A site that mixes acidic side chains with greasy patches and exposed backbone poses a chemical problem: a binder has to cover the nonpolar surface while compensating the polar groups for the water it displaces. Here that site belonged to the toxin CcdB from Sphingomonadales, and the binder was a nanobody. All structures and outcomes came from computational assessment of the interface, with nothing measured experimentally.

Target sequence: MAQFDVFRLDADTMVVDVQSDFHEGLRSRLTVPVQEVDVAGHRAKTRLNPIVVMNGQNFVVMTEWAASVPDGLLRQPVGSLADHRDVIIGAFDMLLTGF

Starting nanobody: QVQLVESGGGSVQAGGSLRLSCAASGNTFSLNAMGWFRQGPGKEREGVASILLKLGYTYYTDSVKGRFTISQDNAKNTIYLQMNSLKPEDTAMYFCAGTSNPFFQGKSDRGFAYWGRGTQVTVSS

Residues were numbered sequentially along each chain, without an antibody numbering scheme. The nanobody approached mainly through its CDR2 and CDR3 loops. Every substitution was in the nanobody, and each mutant was built from, and compared with, the best design so far.

## Mutant 1: Y57V and Y59F

In CDR2, Tyr57 lay against the target's Val37, Ala44, Lys45, Ile51 and Val60 and hydrogen-bonded to the Lys45 backbone, while Tyr59 touched the target's Glu36. The mutant ranked lower, with no reliable binding pose. Valine was probably too short to cover that patch, though the two substitutions could not be separated.

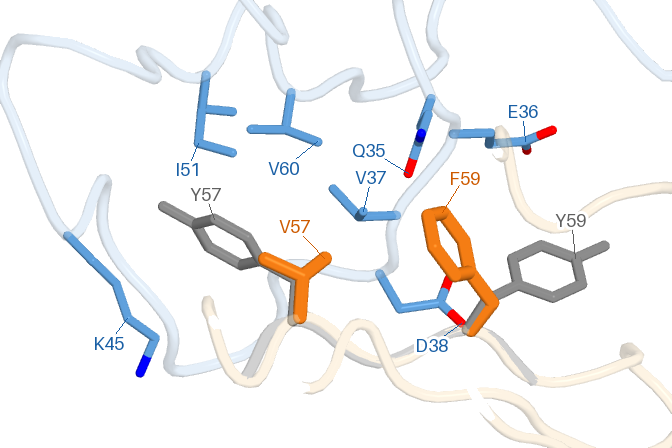
Y57V and Y59F overlaid on the earlier pose near target Glu36, Val37 and Ile51, with old side chains gray, new ones orange and target residues blue. Here and below, any dashes link polar atoms that lie close in one sampled model; the text goes by what most predictions agree on, which may be fewer bonds.

## Mutant 2: L55I and R110Y

Leu55 in CDR2 rested on the target's Asn49 and Met62; Arg110 in CDR3 only grazed its Ala11 and Asp12. The calculation disfavored the pair and could not place the nanobody confidently. Either the shifted branch point or the loss of positive charge near an aspartate may have mattered.

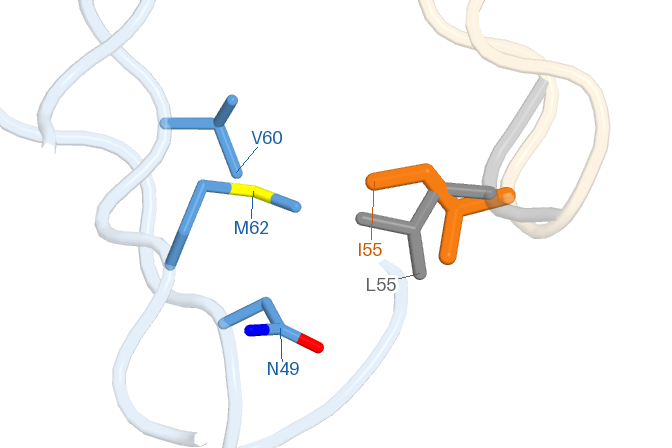
L55I overlaid on the earlier pose, with target Asn49, Val60 and Met62.

## Mutant 3: L55K and P102R

These substitutions put positive charges in place of Leu55, beside the target's Met62, and CDR3's Pro102, which lay on target Trp65 and hydrogen-bonded through its backbone to Gln35. The modelled interface deteriorated and its geometry became uncertain. Charged groups may have suited these largely nonpolar neighbours poorly.

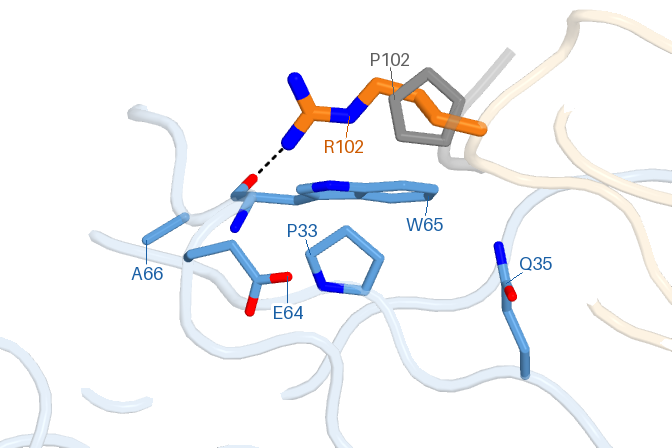
P102R with target Pro33, Gln35 and Trp65.

## Mutant 4: Y57N and R110S

Small polar residues replaced Tyr57, on the target's patch around Ile51, and Arg110, at the edge of its Asp12. This mutant ranked lower and lacked a trustworthy pose. Asparagine, like valine, presumably could not replace the ring's broad surface, although the arginine's loss may have contributed.

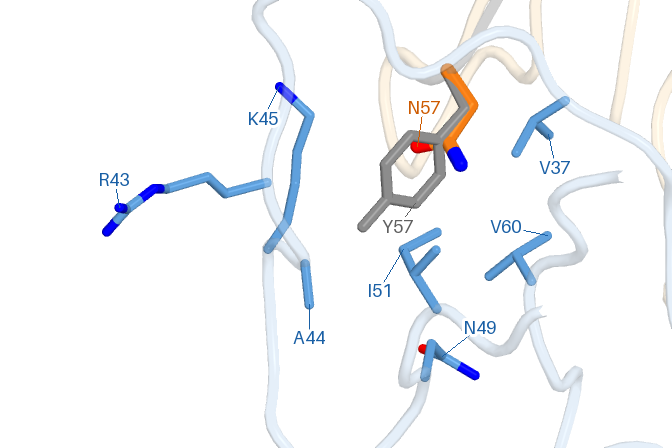
Y57N overlaid on the earlier pose, with target Val37, Lys45, Ile51 and Val60.

## Mutant 5: L52F and Q105T

Leu52 in CDR2 brushed the target's Gln35, Val37 and Val60. Gln105 in CDR3 lay against target Asp12, paired backbones with it, and hydrogen-bonded to the Val34 backbone. The pair was disfavored, and no dependable pose emerged. Threonine may have lacked glutamine's reach, or phenylalanine may have crowded the interface.

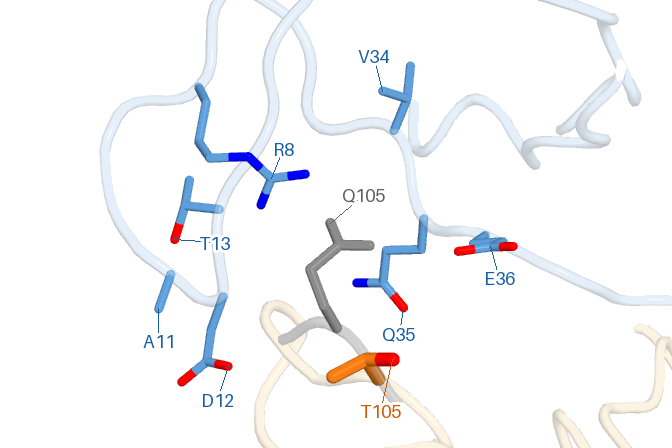
Q105T with target Asp12, Val34 and Glu36.

## Mutant 6: Y59I

On its own, isoleucine replaced Tyr59, which had touched only the target's Glu36. The modelled interface improved, and this became the best design so far.

Ile59 contacted target Glu36, Val37 and Asp38. The nanobody's Leu55 gained a backbone hydrogen bond to target Lys45, and its Gln105 bonded to the Glu36 backbone. Its Phe104 also took over the backbone pairing with Asp12 from Gln105. A compact aliphatic side chain apparently let both loops settle more closely.

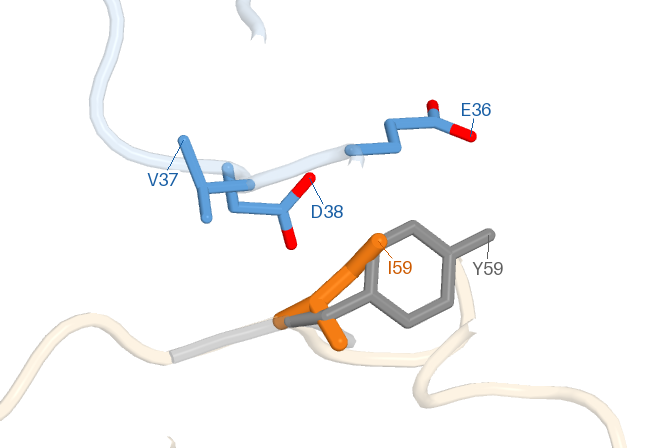
Y59I with target Glu36, Val37 and Asp38.

## Mutant 7: F104L and G111Y

Both positions lay in CDR3. Phe104 rested on the target's Gln35 and made backbone hydrogen bonds to it and Asp12, which Gly111 now scarcely reached. The mutant ranked far lower, without a credible pose. Tyrosine may have strained the loop where glycine had given it freedom, but the leucine was not tested separately.

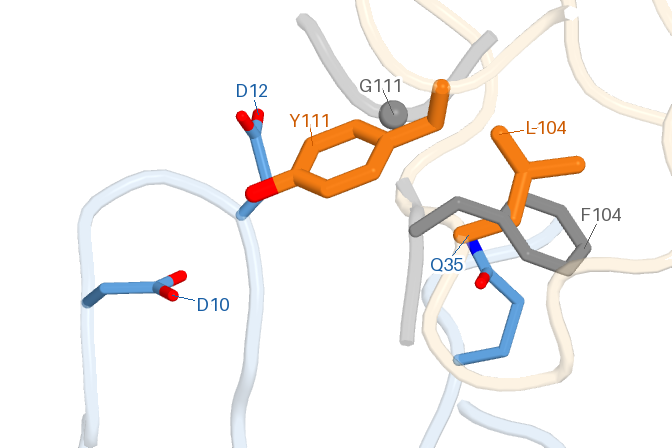
F104L and G111Y with target Asp10, Asp12 and Gln35.

## Mutant 8: Y57F and Q105I

Two hydrogen-bonding groups were removed: the Tyr57 hydroxyl, directed at the target's Lys45 backbone, and the Gln105 amide, directed at its Val34 and Glu36 backbone. The calculation strongly disfavored this and left the pose unresolved. Neither replacement could make those side-chain bonds, a plausible reason that singled out neither position.

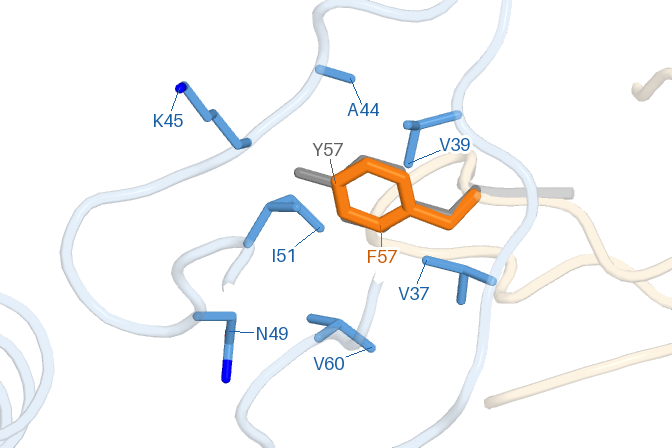
Y57F with target Val37, Lys45, Ile51 and Val60.

## Mutant 9: P102L and Q105V

Aliphatic residues replaced Pro102, on the target's Trp65, and Gln105, between its Asp12 and Glu36. The modelled interface deteriorated sharply, and the placement was unreliable. Valine, like threonine and isoleucine, branches next to the backbone, which may not have suited position 105. Losing proline's rigidity could have added to the cost.

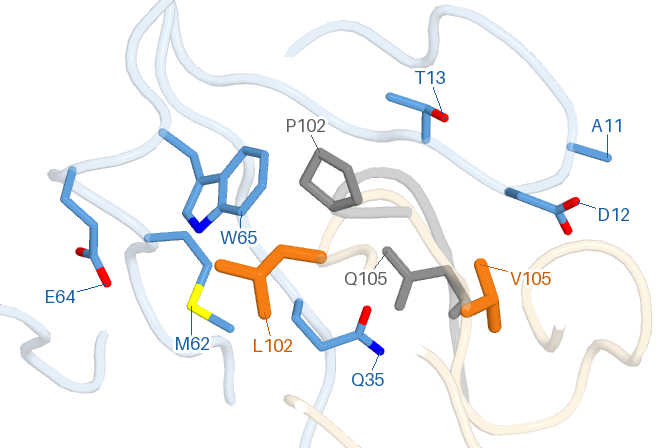
Q105V and P102L with target Asp12, Gln35 and Trp65.

## Mutant 10: F103W and F104K

In CDR3, Phe103 sat on the target's Thr13 and Pro33, and Phe104 on its Gln35. This mutant ranked far higher, so both substitutions joined Ile59 in the best design so far.

Trp103 kept the old contacts, extended to target Val15 and Ala67, and hydrogen-bonded to the Trp65 backbone. Lys104 formed a salt bridge with target Asp10, lay against Asp12 and hydrogen-bonded to Thr13, keeping the backbone bond to Gln35. The nanobody's Gln105 recovered the backbone pairing with Asp12. The indole probably filled the nonpolar hollow better while adding a donor, and lysine complemented the acidic rim; their separate shares remained unknown.

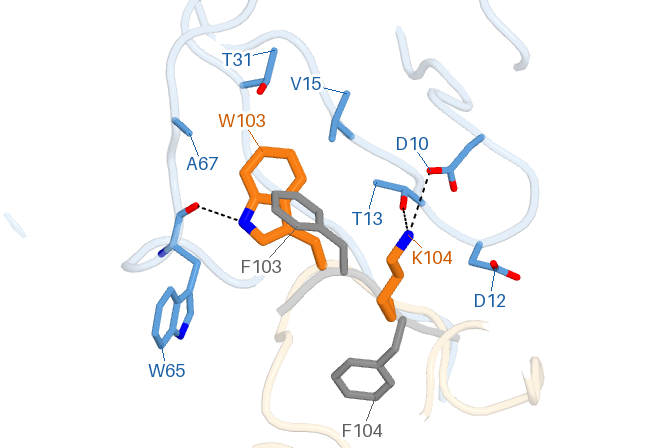
F103W and F104K with target Asp10, Thr13, Val15, Trp65 and Ala67.

## Mutant 11: I59L and G106I

Ile59 spanned the target's Glu36 to Asp38, whereas Gly106 in CDR3 had no lasting contact. The calculation favored the mutant, and both substitutions entered the best design so far.

Leu59 retained target Glu36 and Val37 but let go of Asp38. Ile106 made a backbone hydrogen bond to target Gln35, and the nanobody's Arg110 settled against Asp12. Since the new bond used backbone, isoleucine may have helped by restricting the loop's shape, though leucine could equally have contributed.

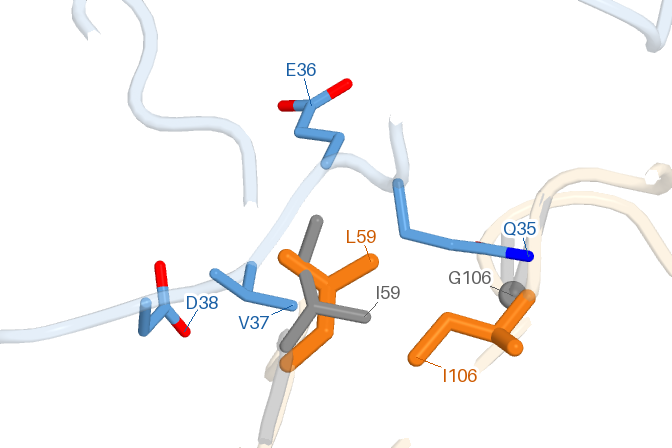
I59L and G106I with target Gln35, Glu36, Val37 and Asp38.

## Mutant 12: P102D

Aspartate alone replaced Pro102, with its contact on the target's Trp65 and backbone bond to Gln35. The mutant ranked lower. Asp102 touched target Met62 and Trp65 and hydrogen-bonded to the latter, but the Gln35 bond disappeared, as did the bond from the nanobody's Trp103 to the Trp65 backbone. Proline had probably held the loop in register for both.

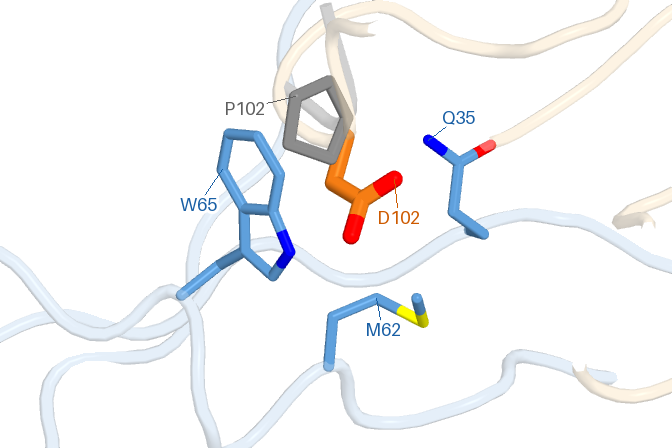
P102D with target Gln35, Met62 and Trp65.

## Mutant 13: L52S and T58H

In CDR2, Leu52 lightly touched the target's Gln35, Val37 and Val60, and Thr58 paired backbones with its Asp38. The pair was heavily disfavored, with no convincing pose. The contacts did not explain so large an effect, although either side chain might have supported the loop's shape.

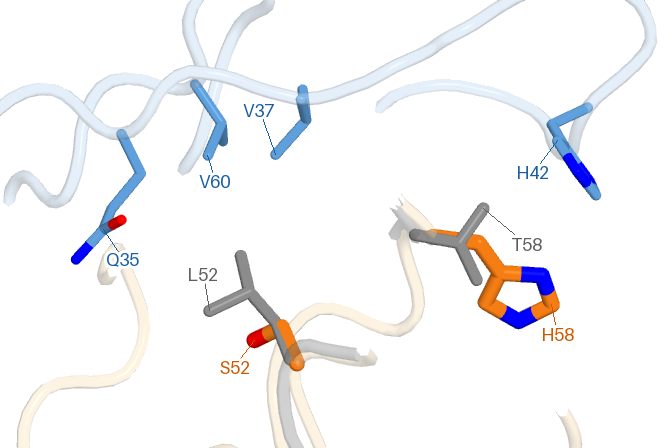
T58H and L52S overlaid on the earlier pose, with target Val37, His42 and Val60.

## Mutant 14: I106Y and R110K

Ile106 had a backbone bond to the target's Gln35, and Arg110 now lay against its Asp12 in a salt bridge. The modelled interface deteriorated greatly. Tyr106 kept the bond, added contacts with target Gln35 and Val37, and hydrogen-bonded to the Glu36 backbone, but Lys110 hardly reached Asp12. The lost salt bridge may have outweighed those gains, unless tyrosine itself carried a cost.

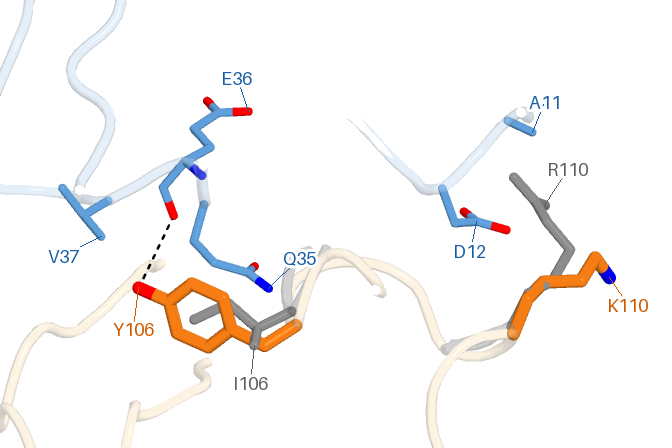
I106Y and R110K with target Asp12, Gln35, Glu36 and Val37.

## Mutant 15: P102F and Q105N

Phenylalanine replaced Pro102 on the target's Trp65, and asparagine shortened Gln105, which linked its Asp12 to the Val34 and Glu36 backbone. The result ranked lower.

Phe102 kept proline's contacts and added target Met62, while Asn105 bonded only to Asp12. The nanobody's Trp103 lost its bond to Trp65 and gained a backbone bond to target Thr13, to which Lys104 no longer bonded. In CDR2, Tyr57 lost contact with target Val39. A shorter amide and a loop without proline had probably shifted the network.

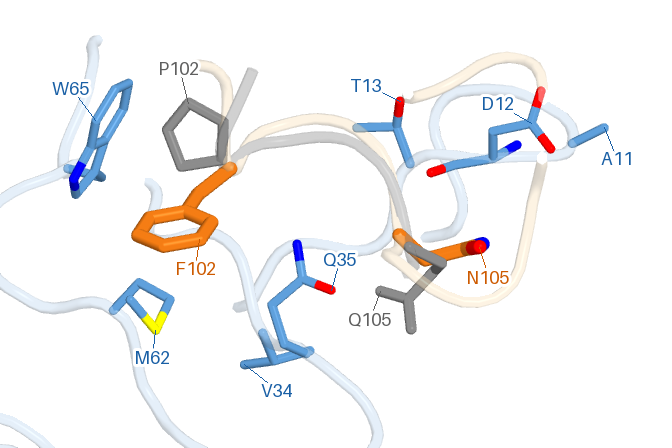
Q105N and P102F with target Asp12, Val34, Met62 and Trp65.

## Mutant 16: L59N and Q105S

Small polar side chains replaced Leu59, on the target's Glu36 and Val37, and Gln105, bonded to its Val34 and Glu36 backbone. The calculation disfavored them. Asn59 traded its packing for a hydrogen bond to the Glu36 backbone, Ser105 held only Asp12, and the nanobody's Leu55 slipped off target Met62. Reduced nonpolar cover and insufficient reach were both likely costs.

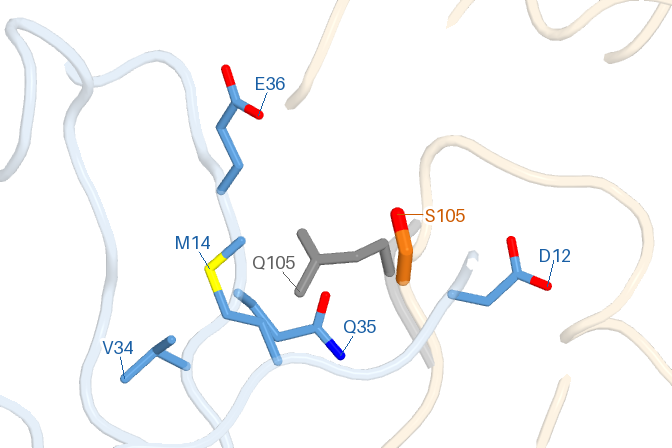
Q105S with target Asp12, Val34 and Glu36.

## Mutant 17: G56S and T58N

Gly56 in CDR2 skimmed the target's Arg43, and Thr58 paired backbones with its Asp38. The mutant ranked far lower and could not be positioned with confidence. The contacts offered little explanation; glycine may have permitted a turn, or threonine may have favored the extended backbone needed for pairing.

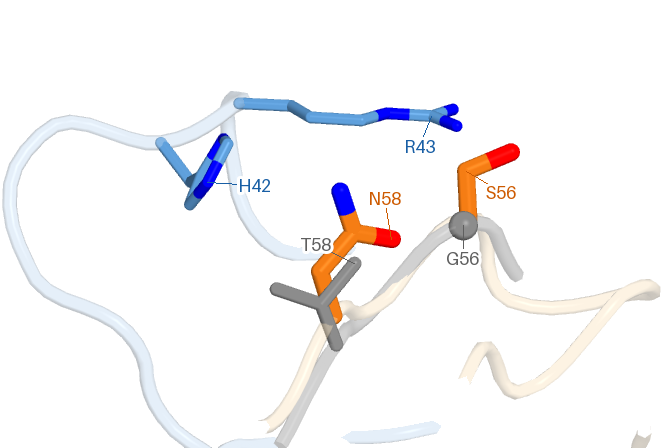
T58N and G56S overlaid on the earlier pose, with target His42 and Arg43.

## The resulting design

The best design overall was mutant 11, carrying Y59L, F103W, F104K and G106I. It ranked far higher than the starting nanobody, with a confidently predicted interface.

Final nanobody: QVQLVESGGGSVQAGGSLRLSCAASGNTFSLNAMGWFRQGPGKEREGVASILLKLGYTLYTDSVKGRFTISQDNAKNTIYLQMNSLKPEDTAMYFCAGTSNPWKQIKSDRGFAYWGRGTQVTVSS

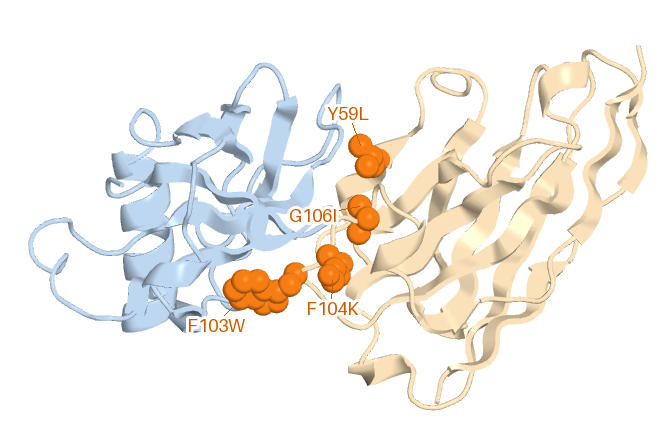
The final complex, with the target pale blue, the nanobody pale orange and side chains that differ from the start as orange spheres.

## What the target asked of a binder

In CDR3, the predictions favored Pro102 against the target's Trp65, followed by Trp103, a large ring with a donor, over its Thr13, Val15, Pro33 and Ala67. Gln105 supplied an amide long enough to reach the target's Val34 and Glu36 backbone, and Ile106 a backbone bond to Gln35. Positive charges met the acidic rim: nanobody Lys104, Lys107 and Arg110 paired with target Asp10, Glu36 and Asp12, respectively.

In CDR2, the predictions favored nonpolar cover: Leu55 on the target's Met62, Tyr57 over its Val37, Val39, Ile51 and Val60, and leucine or isoleucine at 59. Nanobody Thr58, Tyr60 and Lys65 held target Asp38 through backbone bonds and a salt bridge.

The calculations argued against replacing Pro102, Tyr57, Thr58 or Arg110, shortening or branching residue 105, and making residue 59 small and polar. Apart from the proline, these warnings rested on paired substitutions and were less certain. Extra local contacts alone were not enough: the predictions favored designs that preserved the hydrogen bonds and salt bridges around them.